# Fitting a helical minibinder to a putative acetyltransferase

This site on a putative acetyltransferase from Symmachiella mixes small hydrophobic side chains with acids and arginines. A binder has to cover the greasy patches while leaving the neighboring charges either paired or in water. Every structure and outcome here is computed by a model, and none is measured in the lab.

Target sequence: MAIVVNMPRERSNFTIRDTNVRDAAAVAEVVDAAFEPLRTIYQPTRQTIERQAIHRNHRNRLIGEADGRMAGTVQYDVHPDRLHAMGLAIHPDYQRMGLARLLLQSIEDRARLTGRPLVVLNTIEETGNVPIFEKLGFQVVSRVVATWCVSTLHSAVHDVTLQRNVS

Starting binder: MLDLSNEEFLALLEEKAEEAKENGDIEEFAAAAFTILYYAQYKPGLSEEEKKKIREKVREDFEELE

Co-folded model of the target and the binder:
């Protein structure tokens, strides 16, 4: 993903919806395209892939669409005190058009409606995404050596936790 | 802990997907399909064309379950 602030170059009319069971292939295509440039920076360990694969992830997912085409996706876990966003992916054709902001705002809206005070997310610092999330109103709350992934470029990469208060 | 090779793990996932299809269980099929496609993104040696074929197979299988 580019390190550019998520400001629109040209707006598309995005709609946000919950995923359905038939989204699997479209989600995989969007996620694969969005994360392809990051694979030289980090990849999940096999143990992490297997652990995450056991969890059913066709639920608790939002889809961003433009003109009937899937443009982006984010998963989330529900905790007593937060929604934890994961796997935020914007297809390269739709980046820098404000979709990441809309998806994260939709997660915040769900947190507000259910009384949760925080939205939390993680990113690998070496991808350059921390400033992007800071521009979206998130604050860094921890930075640790990532144990769930490996890198061919770095001896270690850092897992940064960011959070935003729900207003 | 199970110590499966990458090929053994993928085969297990594909078996679960096939069982779900035989049972007409679209929710179980979807869970298996999401898992297969997630794993395929990180499997070493899998070409972009092979990943595309896996996605196309999943789409075809969903049509079969309608």

The 66-residue binder has three helices and meets the target mainly through the second and third. Each variant is built on the baseline, the best design so far, and all swaps are in the binder.

## 1. Y39F+R55E

Y39 on helix 2 rests against target I49, and R55 on helix 3 lies across target A25, A28 and E29. The variant is predicted to perform worse than the baseline and is dropped. F39 keeps its contact, but E55 only grazes its neighbors. An acid beside target E29 may be unwelcome, though the lost hydroxyl could also matter.

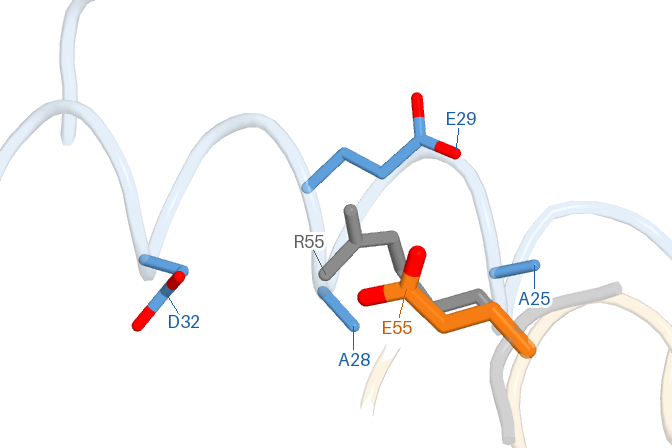
R55E beside target A25, A28, E29 and D32, with the old side chain gray, the new one orange and the target's residues blue. Each close-up shows one of several predicted models, with close polar atoms joined by dashes; the description keeps to bonds found in a majority of the models.

## 2. E63R

E63 on helix 3 has no lasting contact with the target. Predicted binding shows a gain, so R63 joins the baseline. It merely brushes target R22, and binder E66 loses its salt bridge to that residue. The contacts do not explain the improvement.

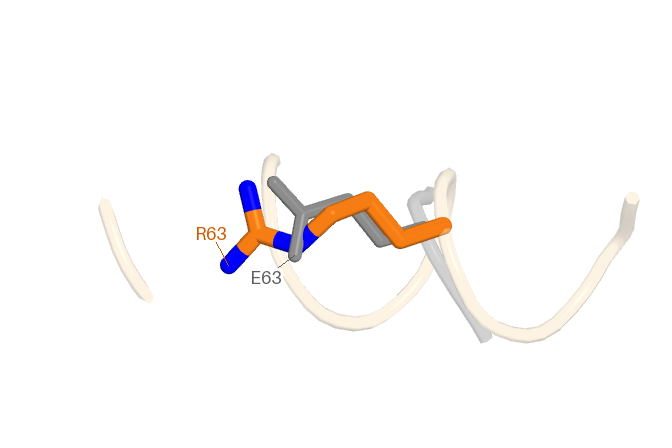
E63R, with no target residue near enough to draw.

## 3. A31E+F62I

A31 on helix 2 has no regular partner, while F62 on helix 3 touches target V21 and R22, with a backbone hydrogen bond to the latter. The model suggests higher affinity, and both swaps stay. E31 forms a salt bridge with target R59, I62 retains contact only with R22, and binder E66 recovers its bridge. The new charge pair is a plausible cause, but neither swap is tested alone.

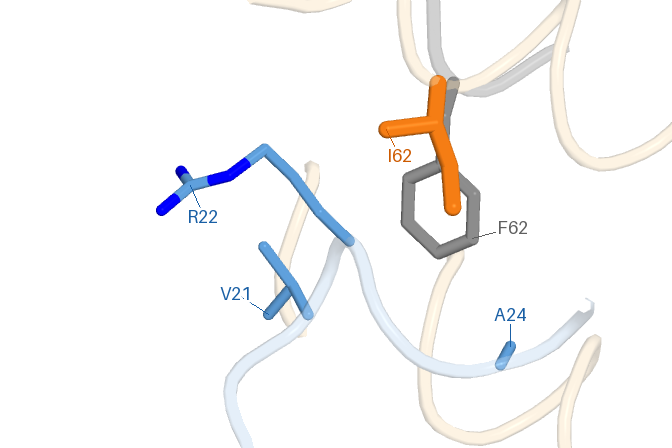
F62I near target V21, R22 and A24.

## 4. E27D+F34W

On helix 2, E27 hydrogen-bonds to target H58, and F34 sits among target A24, V27, N57 and H58. This variant is predicted to outperform the baseline and replaces it. D27 touches target V21 and forms a salt bridge with R22. W34 keeps the phenylalanine's partners, adds target T19, V21, D23 and R61, and hydrogen-bonds to the V21 backbone. An indole offers both a broader face and an NH donor, though the gain belongs to the pair of swaps.

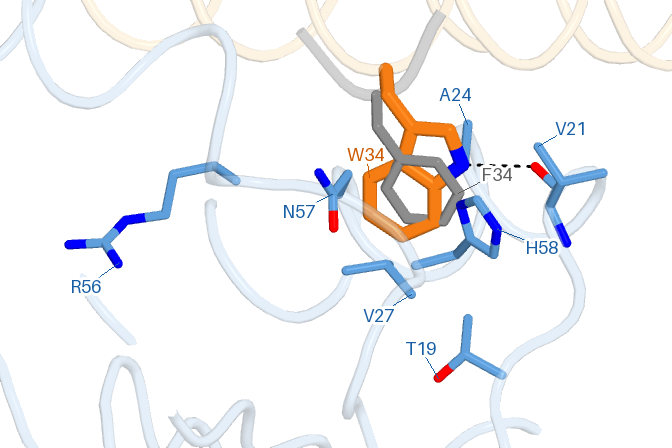
F34W among target T19, V21, A24, V27, R56, N57 and H58.

## 5. W34Y+Y39H

W34 occupies that broad pocket, and Y39 now leans on target A53. The computed result is a loss in binding, so the baseline stands. Y34 reaches only target A24, V27 and H58, without the backbone hydrogen bond, and H39 hardly meets target I49. Either smaller ring could be responsible.

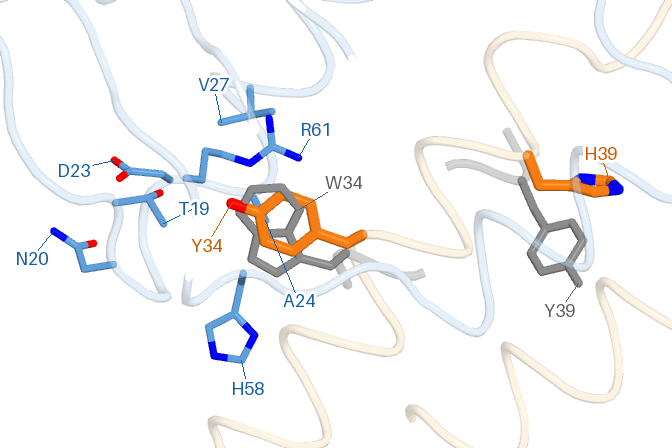
W34Y+Y39H, with target T19, N20, D23, A24, V27, H58 and R61.

## 6. A30V

A30 on helix 2 tucks against target V21 and R22. The model puts affinity far lower, and the alanine stays. V30 touches target V21 and H58 instead, and binder I26 also loses R22. A branched side chain probably disturbs the close approach here, and valine is less comfortable in a helix too.

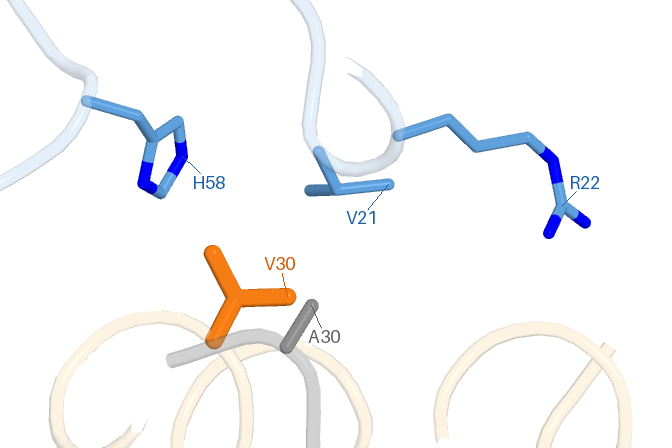
A30V beside target V21, R22 and H58.

## 7. Q41I+E56D

Q41 on helix 2 touches target D32, while E56 on helix 3 has no regular partner. The variant is predicted to do worse and is set aside. I41 contacts target A28, V31 and D32, and its backbone hydrogen-bonds to R39; D56 stays clear. The added contacts do not account for a loss, although both new residues favor helices less than the old ones.

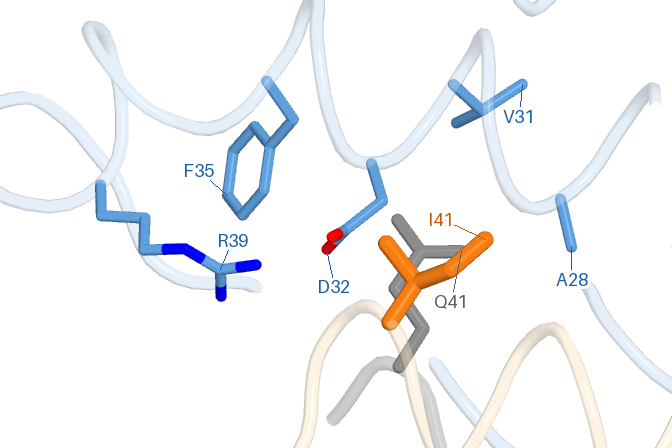
Q41I near target A28, V31, D32, F35 and R39.

## 8. A30V+Y39H

A30 lies against target V21 and R22, and Y39 against target A53. Predicted binding suffers a large loss, and neither swap is kept. V30 again trades R22 for H58, while H39 skims target I49. The valine alone already produces a drop of this kind, so little can be concluded about the histidine.

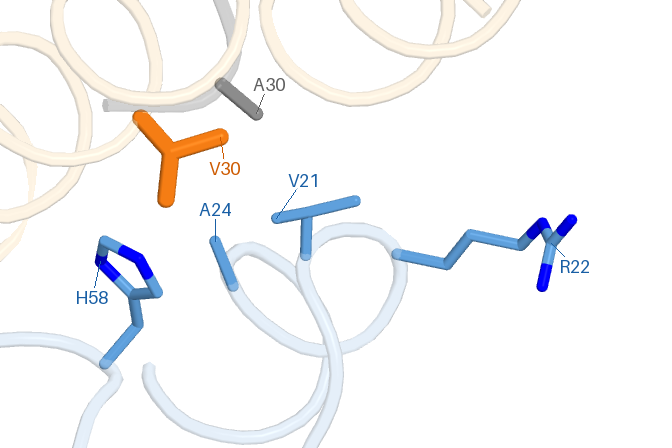
A30V with target V21, R22, A24 and H58.

## 9. W34Y

W34, which spans the pocket from target T19 to R61 and bonds to the V21 backbone, is now changed by itself. Modelled affinity ends up far lower, so tryptophan stays. Y34 keeps only target A24, V27 and H58. Aromatic character is apparently not enough, and the indole's shape and hydrogen bond are the likely difference. The contacts leave it unclear why the loss is milder when Y39H comes along.

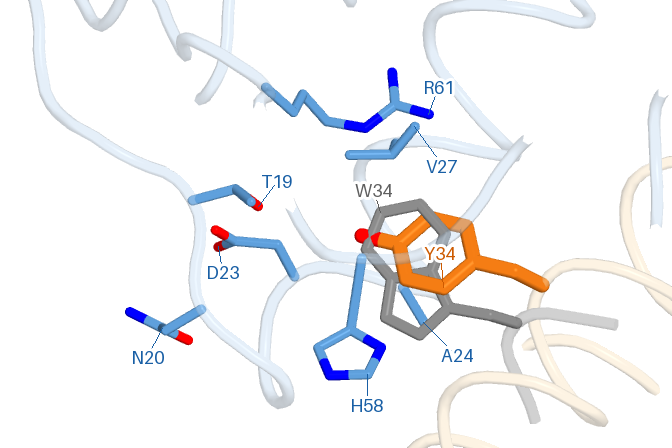
W34Y amid target T19, N20, D23, A24, V27, H58 and R61.

## 10. R55K+E66Q

R55 lies along target A28 and E29 and forms a salt bridge with D32, while the C-terminal E66 just reaches target R22. The variant is predicted to perform far worse and is discarded. The model cannot place this binder reliably, so there are no new contacts to interpret, and neither swap can be singled out.

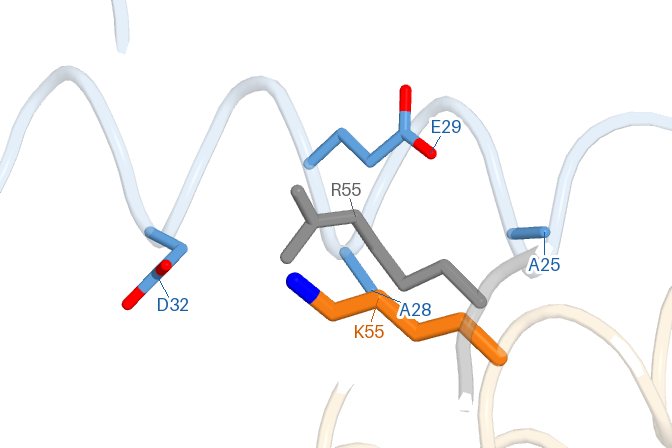
R55K near target A25, A28, E29 and D32.

## 11. N23A

N23 on helix 1 makes no persistent contact with the target. Computed binding is at parity with the baseline, which is retained. Binder A23 does not engage the target either, as expected for a position outside the interface.

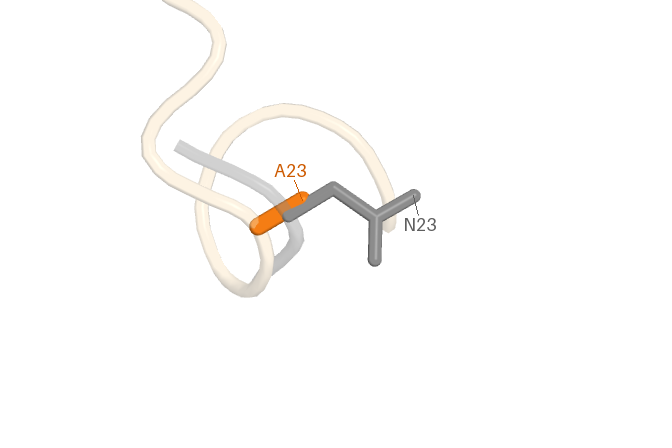
N23A, with no target residue within drawing range.

## 12. W34Y+Y42Q

W34 fills its pocket, and Y42 on helix 2 covers target P44 and I49. The model suggests lower affinity, so both original residues stay. Q42 gives up P44. Y34 touches target A24, V27, H58 and R61 and hydrogen-bonds to T19, but lacks the bond to V21. Those extra contacts may be why the loss is smaller than with W34Y alone.

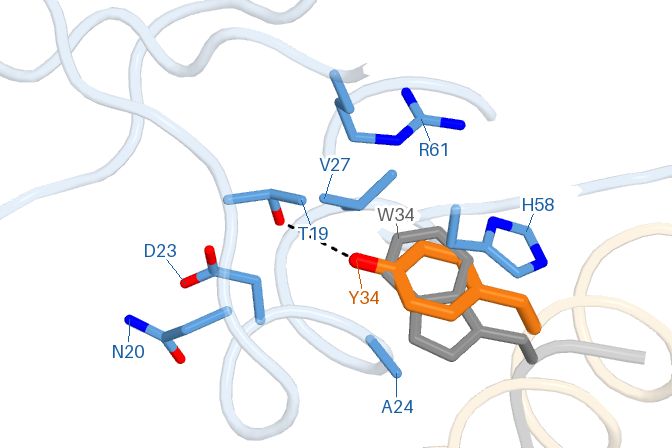
W34Y alongside target T19, N20, D23, A24, V27, H58 and R61.

## 13. A30V+L37A

A30 meets target V21 and R22, and L37 on helix 2 covers target A24, A25 and A28. Predicted performance is far below the baseline, which stands. V30 keeps only V21, and A37 scarcely reaches A24 and A28. Leucine seems a natural cover for this alanine patch, but the valine obscures any cost of removing it.

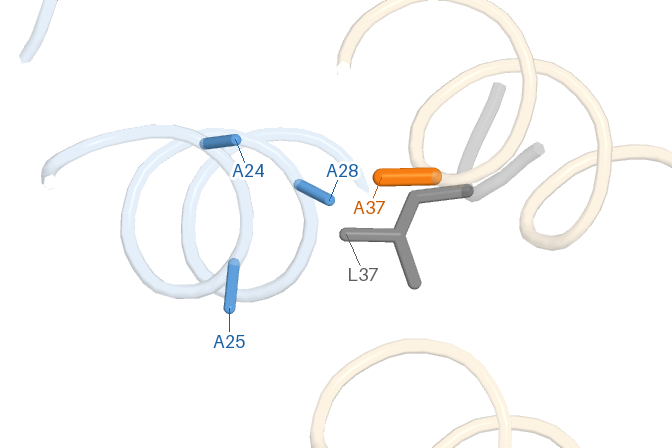
L37A facing target A24, A25 and A28.

## 14. A30M+W34N

This variant changes both A30, against target V21 and R22, and W34, in the adjacent pocket. The result is a predicted loss, and it is not carried forward. M30 touches only V21, N34 makes glancing contact with target A24, R56 and N57, and the binder shifts position. That shift may soften the loss, and it makes the swaps hard to read separately.

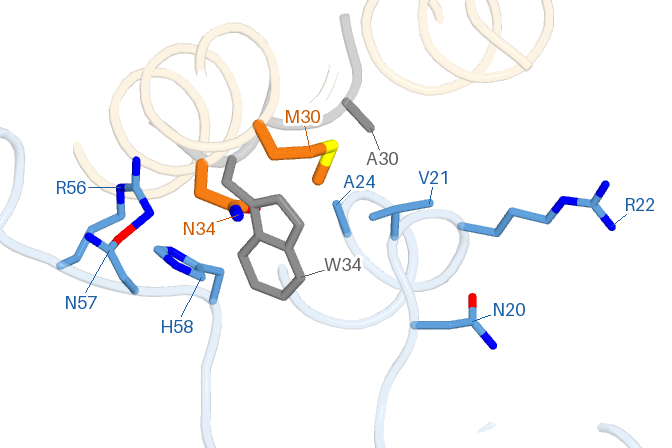
A30M+W34N with target N20, V21, R22, A24, R56, N57 and H58.

## 15. Y42H+E48D

Y42 rests on target P44 and I49, and E48 on helix 3 sits near a like charge, target E36. The model predicts far lower affinity, so the baseline is unchanged. H42 loses P44, and D48 lies near another acid, target D32. Reduced coverage and repulsion could both contribute, though Y42Q also loses P44 in a variant that falls less.

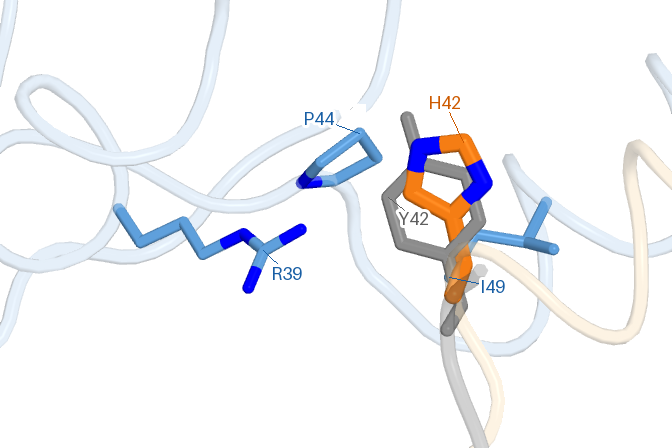
Y42H near target R39, P44 and I49.

## 16. N6L

N6 on helix 1 touches and hydrogen-bonds to target E50. The variant is predicted to perform better and becomes the baseline. L6 itself has no lasting target contact, but binder L2 now meets target R46 and I49, and binder D3 forms a salt bridge with R46. The benefit is probably indirect, with the N-terminal segment settling into a more useful position.

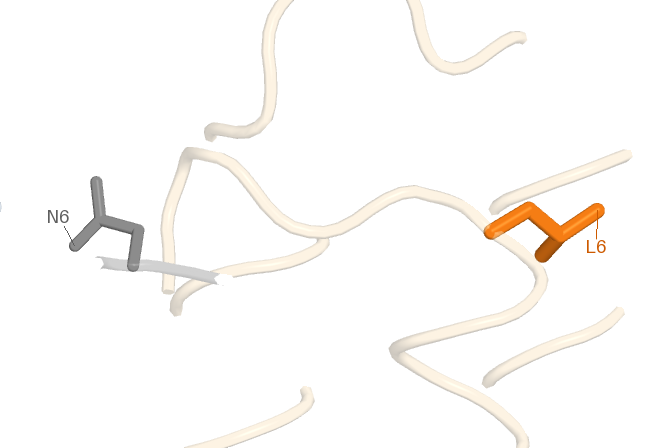
N6L, with the old binder laid onto the new pose and no target residue close enough to draw.

## 17. D3E

D3, in the N-terminal loop, forms that salt bridge with target R46. Predicted binding is level with the baseline, so D3 stays. E3 makes the same bridge, suggesting that the loop accommodates either length of acid.

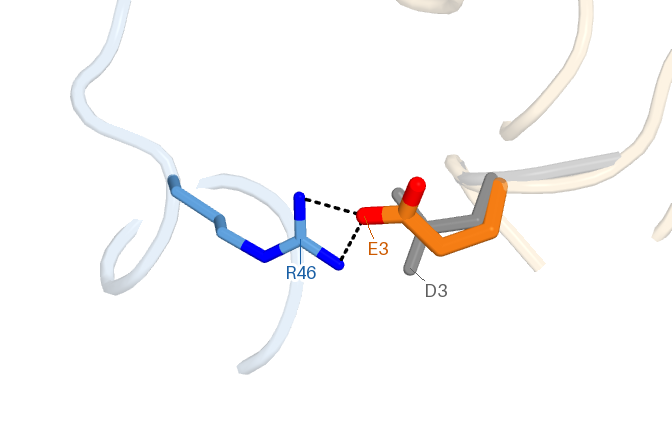
D3E beside target R46.

## 18. E48R+R55V

E48 sits near target E36, while R55 touches target A28 and E29 and pairs with D32. The model leaves affinity about where it was, and the baseline is kept. R48 takes over the bridge to D32 and contacts E36, while V55 touches target A25 and E29. One arginine may be compensating for the other.

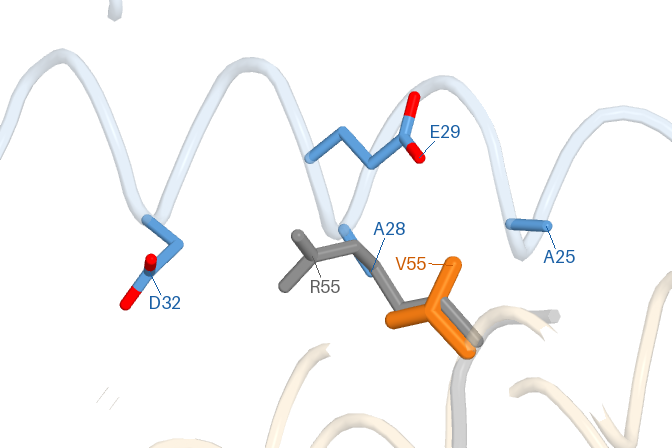
R55V near target A25, A28, E29 and D32.

## What this target wants from a binder

The best design is variant 16, carrying N6L+E27D+A31E+F34W+F62I+E63R. It is predicted to bind far better than the start, with a confidently modelled interface.

Final binder: MLDLSLEEFLALLEEKAEEAKENGDIDEFAEAAWTILYYAQYKPGLSEEEKKKIREKVREDIRELE

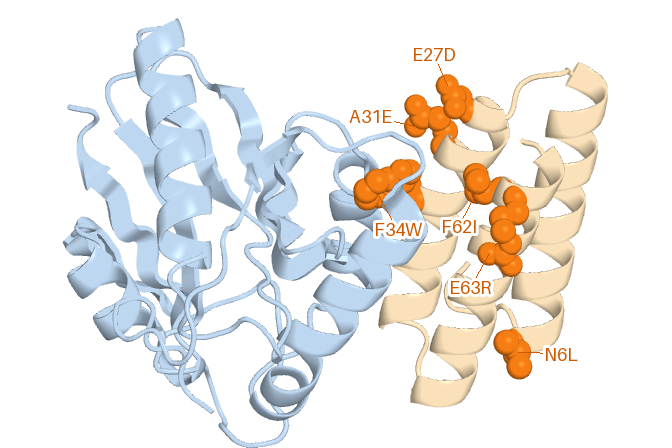
The final complex, with the target pale blue, the binder pale orange and side chains that differ from the start as orange spheres.

The predictions favor an interface carried by helix 2, with the clearest preferences at binder positions 34 and 30. Position 34 wants tryptophan, filling the pocket around target A24, V27 and H58 and hydrogen-bonding to the V21 backbone. Position 30 wants alanine against target V21 and R22. Binder L37 covers the alanine patch, and Y38, Y39 and Y42 surround target I49, though none of these is tested alone.

Around that core, the favored design pairs charges: binder D27 and E66 with target R22, E31 with target R59, and either acid at position 3 with target R46. On helix 3, binder R59 meets target E29, and an arginine at 55, or perhaps 48, serves target D32. The predictions also favor L6 and R63, although neither grips the target directly.

Above all, the predictions argue against tyrosine at 34 and valine at 30. More tentatively, they discourage smaller rings at 39 and 42, and adding an acid to the part of helix 3 that faces target E29 and D32.